A nanobody against a metal-binding protein from Alkalibaculum bacchi

The target is a metal-binding protein from Alkalibaculum bacchi, and its sequence here may be a single domain: MDKKRTLNLYGFGCTPAMERVISAVDTMSHDEILIVNCDTSCVSGKIRRMCMEKNYRLEIYRIDKNTMRYIISFHNE
The binder is a nanobody, numbered like the target by simple position along the chain, and it starts as: QVKLEESGGGSVQAGGSLRLSCAASGHISSGQVMGWFRQVPGKEREGVARIIIGRNIRWYADSVRDRFTISQDNAKNTVYLQMNSLKLEDTAIYYCTLDSDYYSLDRDDADVWGQGTQVTVSS

Here is the predicted structure of the unmutated complex.
Amino acid sequence: MDKKRTLNLYGFGCTPAMERVISAVDTMSHDEILIVNCDTSCVSGKIRRMCMEKNYRLEIYRIDKNTMRYIISFHNE
Amino acid sequence: QVKLEESGGGSVQAGGSLRLSCAASGHISSGQVMGWFRQVPGKEREGVARIIIGRNIRWYADSVRDRFTISQDNAKNTVYLQMNSLKLEDTAIYYCTLDSDYYSLDRDDADVWGQGTQVTVSS
């Protein structure tokens, strides 16, 4: 069973946005999917690096002109 | 001198599905990026989907969101593109690509290109 949690980060600087992503990820249960909608472009590289280092699942899309969506979950099939 | 060999292209009716394969014939390392671009003749090529080899990290163009899925079989040095709910505008030459590091995941170009495989969607 997948629980979805959405984190909307609009108008934040890089550091505050990434702090909120890390905090959300730190509280994720194994069966959760974290959806991050963020309009801060520098967050993309930081989220990719985190998911590389932690071996998390990540999907990335643009959802509108200024907003990227990052779908993060634990590494399971 | 990695070579990329695409297969699985062809003709399909709108609403149908195809699965493209791309086999690498050389050394591929975890952290490199493989994926797919496409080009309609007379238009600029565009990225379709990319994946970081050895990780479950993927990028998709908005135009294929929820319809296309990229996956990998690292034992075979192969990536796949599952294309569902195909539309007329998906008609293009599809190129497999390879880049040397994961910062290239959303890059609008690529270092290594396959020869391309034609996908044709008809009404």
């Amino acid at each position: 069973m997948d629980k979805k949690r959405t984190l909307n980060l609009y108008g934040f600087g890089c550091t505050p946005a990434m702090e909120r992503v890390i905090s959300a990820v730190d509280t994720m249960s194994h069966d959760e999917i974290l959806i991050v909608n963020c309009d801060t472009s520098c967050v993309s590289g930081k989220i990719r690096r985190m998911c590389m280092e932690k071996n998390y699942r990540l999907e990335i899309y643009r959802i509108d002109k200024n907003t990227m969506r990052y779908i993060i979950s634990f590494h399971n099939e | 001198q990695v070579k990329l060999e695409e297969s699985g292209g062809g003709s399909v009716q709108a609403g149908g599905s195809l699965r493209l394969s791309c086999a690498a014939s050389g050394h591929i390392s975890s952290g490199q990026v493989m994926g797919w671009f496409r080009q309609v003749p007379g238009k600029e090529r565009e990225g379709v989907a990319r994946i970081i080899i050895g990780r479950n990290i993927r990028w998709y163009a908005d135009s294929v969101r929820d319809r296309f899925t990229i996956s990998q079989d690292n034992a075979k040095n192969t990536v796949y593109l599952q294309m569902n709910s195909l539309k007329l505008e998906d008609t293009a030459i599809y190129y497999c690509t390879l880049d040397s590091d994961y910062y290239s995941l959303d890059r609008d170009d690529a270092d290594v290109w396959g020869q391309g495989t034609q996908v044709t969607v008809s009404s």
Every structure and every effect on binding described here is computed from models, and none has been tested in the laboratory.

Q: In the first trial, three edits go in together: N56G in CDR2, and L105R and D106E in CDR3. In the parent, N56 packs on the target's R57 and pairs backbone to backbone with its L58. L105 packs on the target's R48, and D106 forms a salt bridge with that same arginine. What happens when all three change?

A: The triple variant is expected to be a much weaker binder, so the parent stays as it was. The model finds no reliable placement for any of the new side chains. One likely problem is that R105 brings a positive charge towards the target's R48, but the trial cannot divide the blame among the three edits.

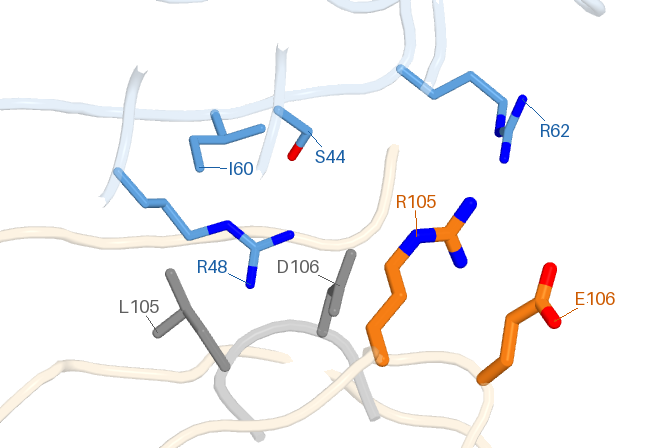
L105R and D106E, with the old side chains in gray, the new ones in orange and target residues including R48 and I60 in blue; the variant is laid onto the earlier design's pose. The close-ups each come from a single predicted structure, whose polar contacts are dashed; the text goes by what most predictions agree on, which may be fewer bonds.

Q: The next trial makes one edit in CDR2, R55T. The side chain of R55 hydrogen-bonds to the backbone of the target's M52 and also packs on that methionine. Can a small threonine stand in?

A: R55T is predicted to weaken binding, and R55 remains in the parent. The modeled position of T55 is too uncertain to assign it any contact. Threonine is much shorter than arginine, so it probably covers less of M52.

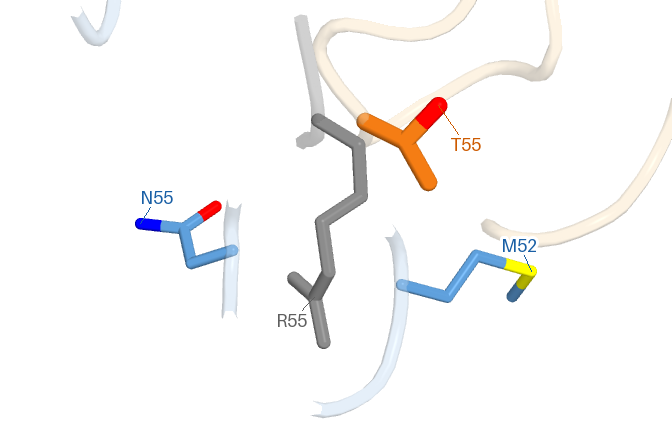
R55T, with the target's M52 and N55.

Q: D106, in CDR3, makes a salt bridge with the target's R48. What if D106N keeps nearly the same shape but removes the charge?

A: The edited nanobody is expected to be a weaker binder, and the parent keeps D106. No dependable contact can be read for N106. Since asparagine is close to aspartate in size, the missing negative charge opposite R48 is the likeliest cause.

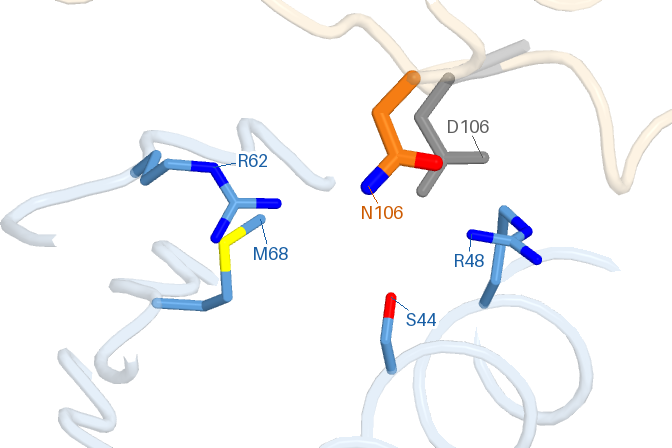
D106N, with target residues including R48 and M68.

Q: The same position now takes an aromatic residue, D106Y. Could a large ring make up for the salt bridge that D106 has with the target's R48?

A: Apparently not: D106Y is predicted to diminish binding, and the parent is unchanged. Y106 has no clearly resolved place in the model. Like asparagine, tyrosine is uncharged here and cannot replace the salt bridge, which is probably part of the problem.

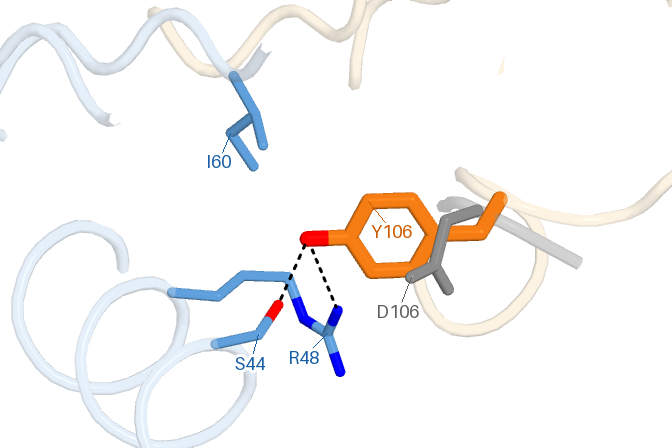
D106Y, with the target's S44, R48 and I60.

Q: Three CDR2 edits arrive together: N56M, I57N and W59Y. N56 packs on the target's R57 and pairs with L58 through the backbone. I57 packs on the target's C51, M52 and L58, while W59 packs on its I60. How does the parent's binding hold up?

A: Binding is predicted to weaken severely, and none of the three edits is kept. The model cannot place the new residues with any certainty. I57N puts a polar side chain where an oily one sat against oily neighbors, a plausible source of trouble, though the edits' separate effects remain unknown.

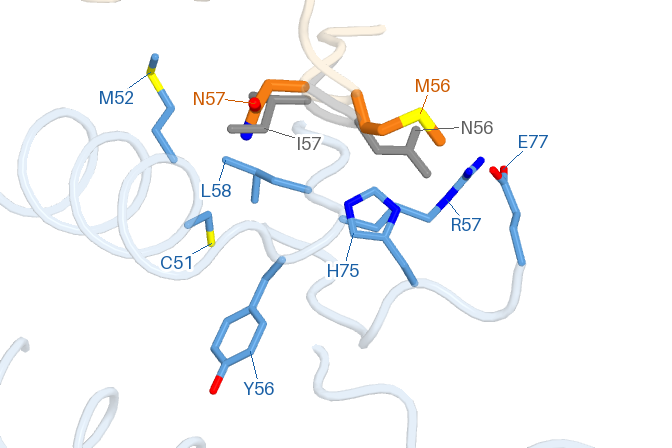
I57N and N56M, with target residues including C51, M52, R57 and L58.

Q: I52, also in CDR2, packs on the target's M52. I52F stays oily but is larger and aromatic. Is there room for it?

A: The model suggests there is not. I52F is expected to be a far weaker binder, and the parent keeps isoleucine. F52 gets no trustworthy position, so the contacts do not explain the loss directly. Both residues are oily, which makes the ring's extra bulk a reasonable suspect.

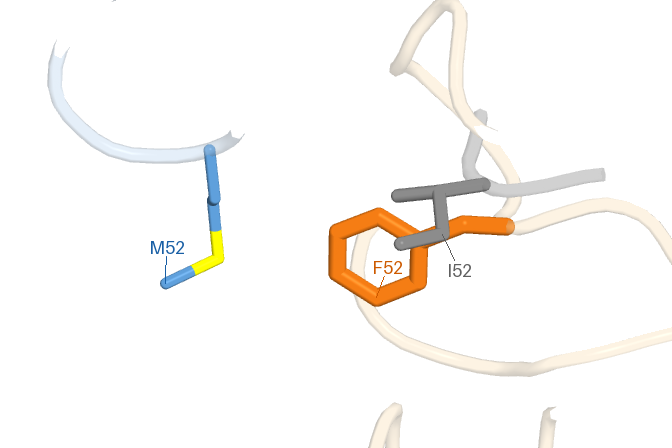
I52F, with the target's M52.

Q: L105R, one of the edits in the first trial, is now tried alone. L105 sits in CDR3 and packs on the target's R48. What does the arginine do without the other two edits?

A: On its own, L105R is predicted to diminish binding greatly, so L105 stays. This edit is therefore enough to cause a large predicted loss, although the earlier partners may have added to theirs. R105 has no clear modeled contacts, but repulsion between its positive charge and that of the target's R48 is a likely reason.

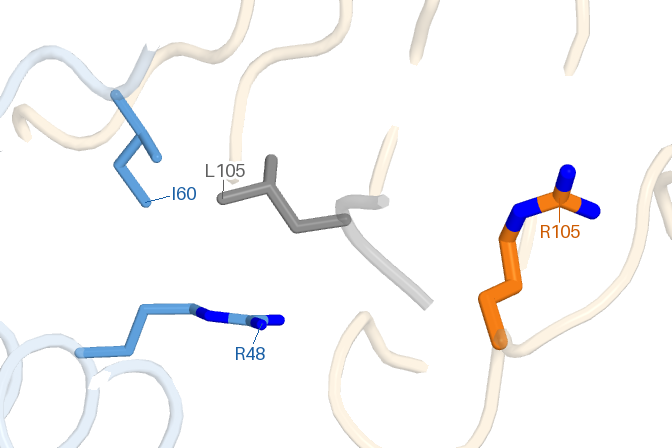
L105R, with the target's R48 and I60; the variant is laid onto the earlier design's pose.

Q: I57V is a very gentle edit, trimming one carbon from a CDR2 side chain that packs on the target's C51, M52 and L58. Does so little matter?

A: It seems to. I57V is predicted to weaken binding, and isoleucine is retained. The model is unsure where V57 sits, so lost contacts cannot be listed. Valine is just as oily but slightly smaller, and probably fills the space among those three target residues less well.

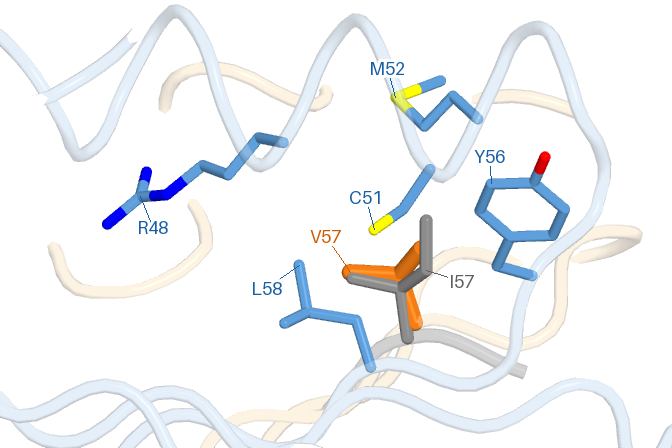
I57V, with target residues including C51, M52 and L58.

Q: N56 packs on the target's R57 and shares a backbone pairing with its L58. N56D changes little in size but adds a negative charge. What does the charge do?

A: N56D is predicted to boost binding, and it is carried forward, so the parent now has D56. The packing on R57 and the backbone pairing with L58 both remain, and a salt bridge with R57 joins them. That added attraction between opposite charges is the likely reason.

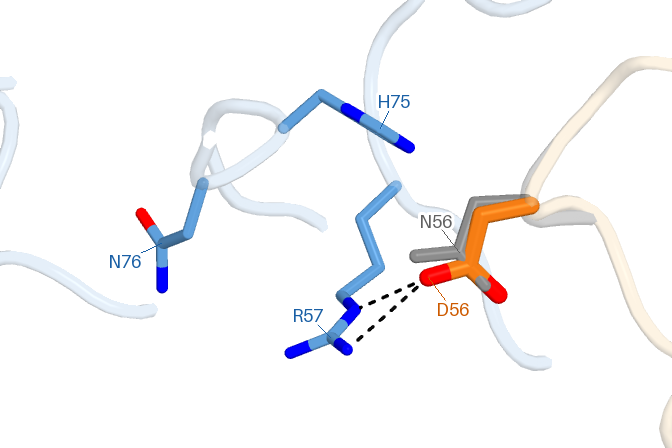
N56D, with the target's R57, H75 and N76.

Q: Position 55 is edited again, this time with R55Y. R55 both packs on the target's M52 and hydrogen-bonds to its backbone. Is an aromatic ring a fair exchange?

A: In the model it is better than fair: R55Y is expected to be a stronger binder, and Y55 joins D56 in the parent. The hydrogen bond is gone, while the packing on M52 remains. Tyrosine's broad ring probably suits the oily methionine better than arginine's charged chain does.

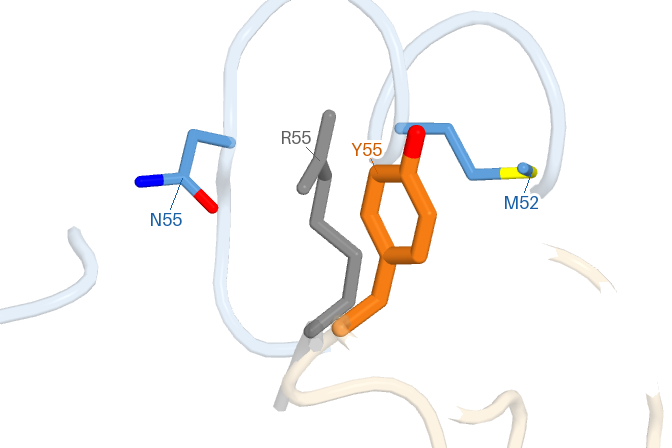
R55Y, with the target's M52 and N55.

Q: How much does that new tyrosine contribute? Y55G removes the side chain that packs on the target's M52.

A: A great deal, it appears. Y55G is predicted to weaken binding severely, and the parent keeps Y55. G55 has no firmly modeled contact with the target. Glycine has no side chain to cover M52, which probably accounts for much of the loss.

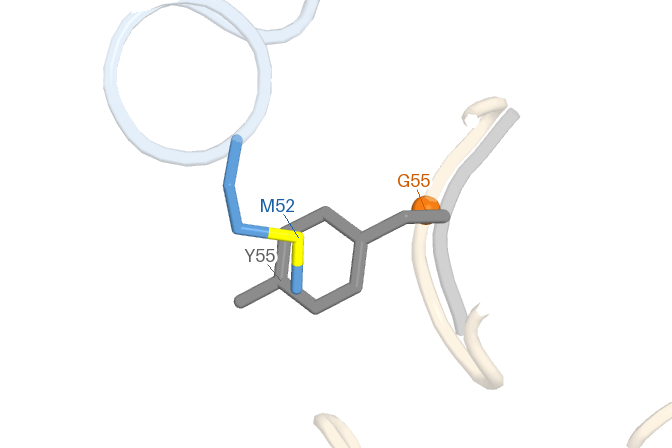
Y55G, with the target's M52.

Q: Three CDR3 edits come together: Y102P, Y103D and D106Q. In the parent, Y102 and Y103 each make a backbone hydrogen bond to the target's R48 and a hydrogen bond to its R49, and Y102 also packs on M52. D106 holds its salt bridge with R48. What does this rearrangement do?

A: The new loop is predicted to strengthen binding by a large margin, and all three edits enter the parent. P102 still packs on M52, D103 forms salt bridges with both R48 and R49, and Q106 packs on the target's I60. Elsewhere, the binder's I52 now packs on R48 too. D103 probably takes over the charge pairing that D106 supplied, but the gain belongs to the three edits as a set.

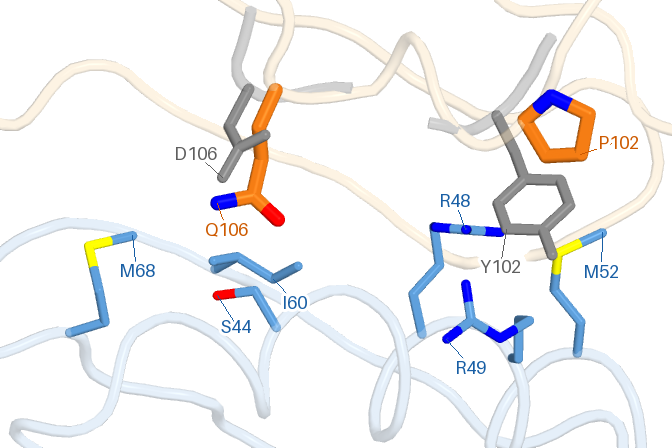
Y102P and D106Q, with target residues including R48, R49, M52 and I60.

Q: L105 still packs on the target's R48 in the new parent. L105K brings in a long, positively charged side chain. Does the altered loop tolerate it?

A: L105K is expected to be a weaker binder, and leucine stays. K105 has no lasting contact with the target, and two neighbors lose theirs: P102 no longer packs on M52, nor Q106 on I60. As with arginine here, a positive charge near the target's R48 is probably unwelcome.

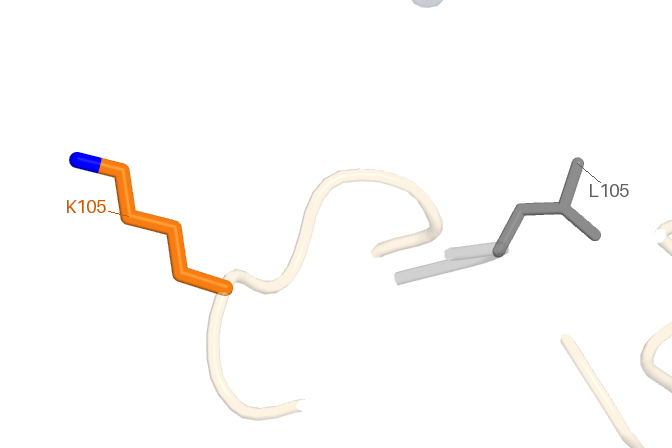
L105K, with the old binder laid onto the new pose; no target residue is close enough to be drawn.

Q: Y55 packs on the target's M52. Would Y55R, which brings back the starting residue, do better now that CDR3 has changed?

A: The reversal is predicted to diminish binding, so Y55 remains. R55 recovers the hydrogen bond to the backbone of M52, but the packing on that residue is no longer seen. This agrees with the earlier exchange in the other direction, and suggests that covering the methionine is worth more here than the hydrogen bond.

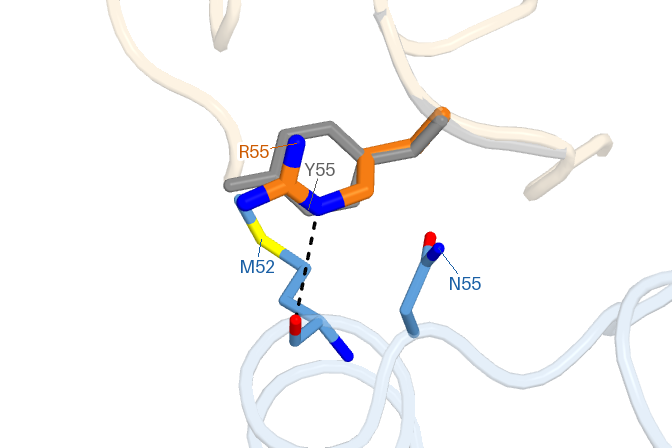
Y55R, with the target's M52 and N55.

Q: R58, in CDR2, pairs through its backbone with the target's L58 and I60, while its positive charge lies near that of the target's R57. What if R58S takes the charge away?

A: Predicted binding is about the same, and the parent keeps R58. S58 retains both backbone pairings, the nearby like charges are gone, and the binder's D56 gains a hydrogen bond to the target's H75. The unchanged backbone pairings may explain why the side chain seems to matter so little.

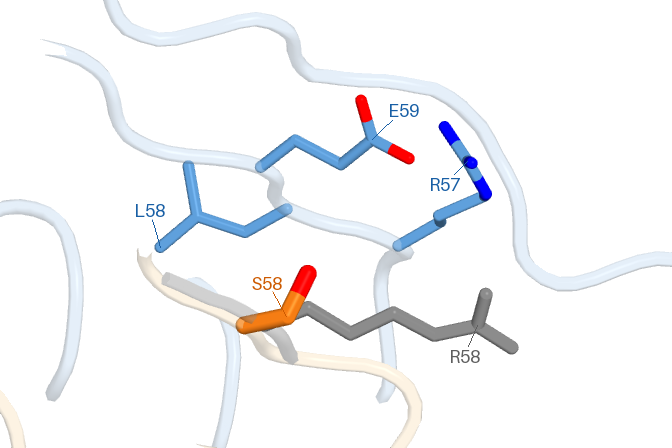
R58S, with the target's R57, L58 and E59.

Q: I57 packs on the target's C51, M52 and L58. I57P keeps an oily residue there but gives it a compact, rigid ring. Does it serve?

A: I57P is predicted to weaken binding drastically, and I57 stays. P57 cannot be placed with confidence, so the model shows no specific lost contact. Proline's ring probably fills the space differently from isoleucine's longer, branched chain.

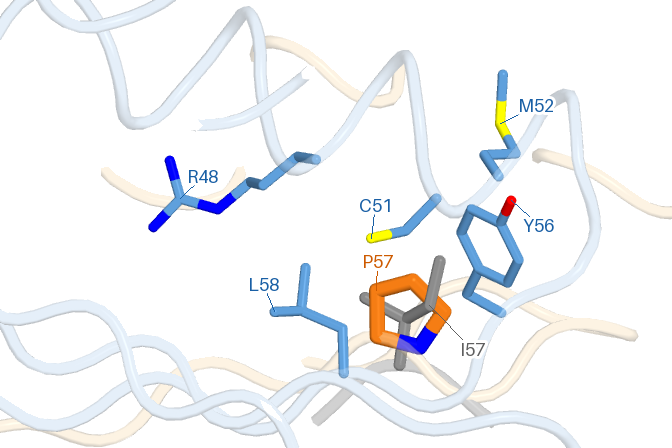
I57P, with target residues including C51, M52 and L58.

Q: Three edits now span two loops: D56P in CDR2, with P102G and D103G in CDR3. D56 packs on the target's R57 and H75, has a salt bridge with R57 and pairs with L58 through the backbone. P102 packs on M52, and D103 has salt bridges with R48 and R49. What is left without these side chains?

A: Too little, by the model's account: the variant is expected to be a far weaker binder, and the parent stands. P56 keeps the packing and the backbone pairing but not the salt bridge. G102 makes only slight contact with R48, G103 keeps a backbone hydrogen bond to R48, and Q106 shifts from I60 to M68. Losing two acidic residues that face arginines probably hurts, but the edits' shares cannot be separated.

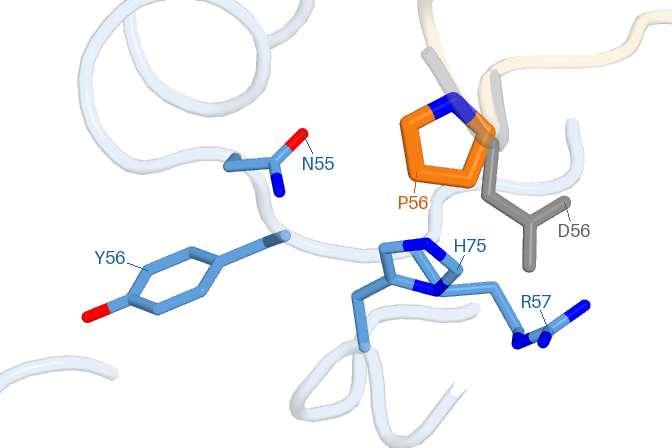
D56P, with target residues including R57 and H75.

Q: Which design comes out best?

A: It is the parent that carries R55Y, N56D, Y102P, Y103D and D106Q, predicted to bind far more strongly than the starting nanobody. Its sequence is: QVKLEESGGGSVQAGGSLRLSCAASGHISSGQVMGWFRQVPGKEREGVARIIIGYDIRWYADSVRDRFTISQDNAKNTVYLQMNSLKLEDTAIYYCTLDSDPDSLQRDDADVWGQGTQVTVSS

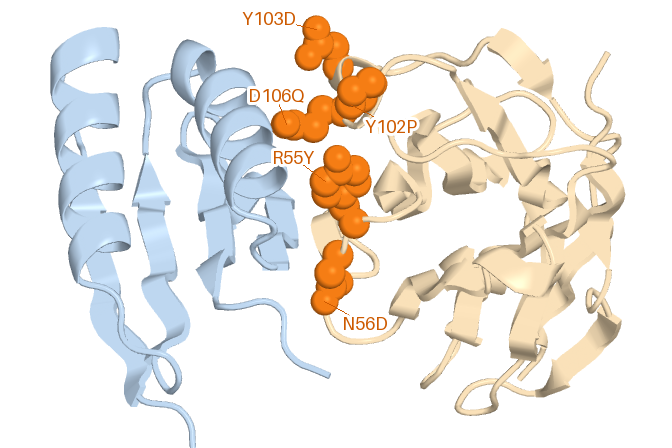
The whole final complex, with the target in pale blue, the binder in pale orange and the side chains that differ from the start as orange spheres.

Q: What, then, does this target want from a binder?

A: The predictions favor oily side chains of the right size around the target's M52. Isoleucine is the best residue tried at 52 and 57, where phenylalanine at 52 and valine or proline at 57 all lose. At 55, tyrosine does better than arginine or glycine, and threonine already falls short of arginine.

They also favor negative charge facing the target's arginines. D56 beats asparagine opposite R57. D103 pairs with R48 and R49, though its benefit is known only alongside P102 and Q106. D106 outdoes asparagine and tyrosine in the starting loop, yet glutamine works there once D103 is present. Position 105 favors leucine, and arginine or lysine beside R48 is best avoided.

At 58 the backbone pairing seems to matter more than the side chain, since serine does about as well as arginine. W59 packs on I60, but its own worth is unsettled because it was changed only in company.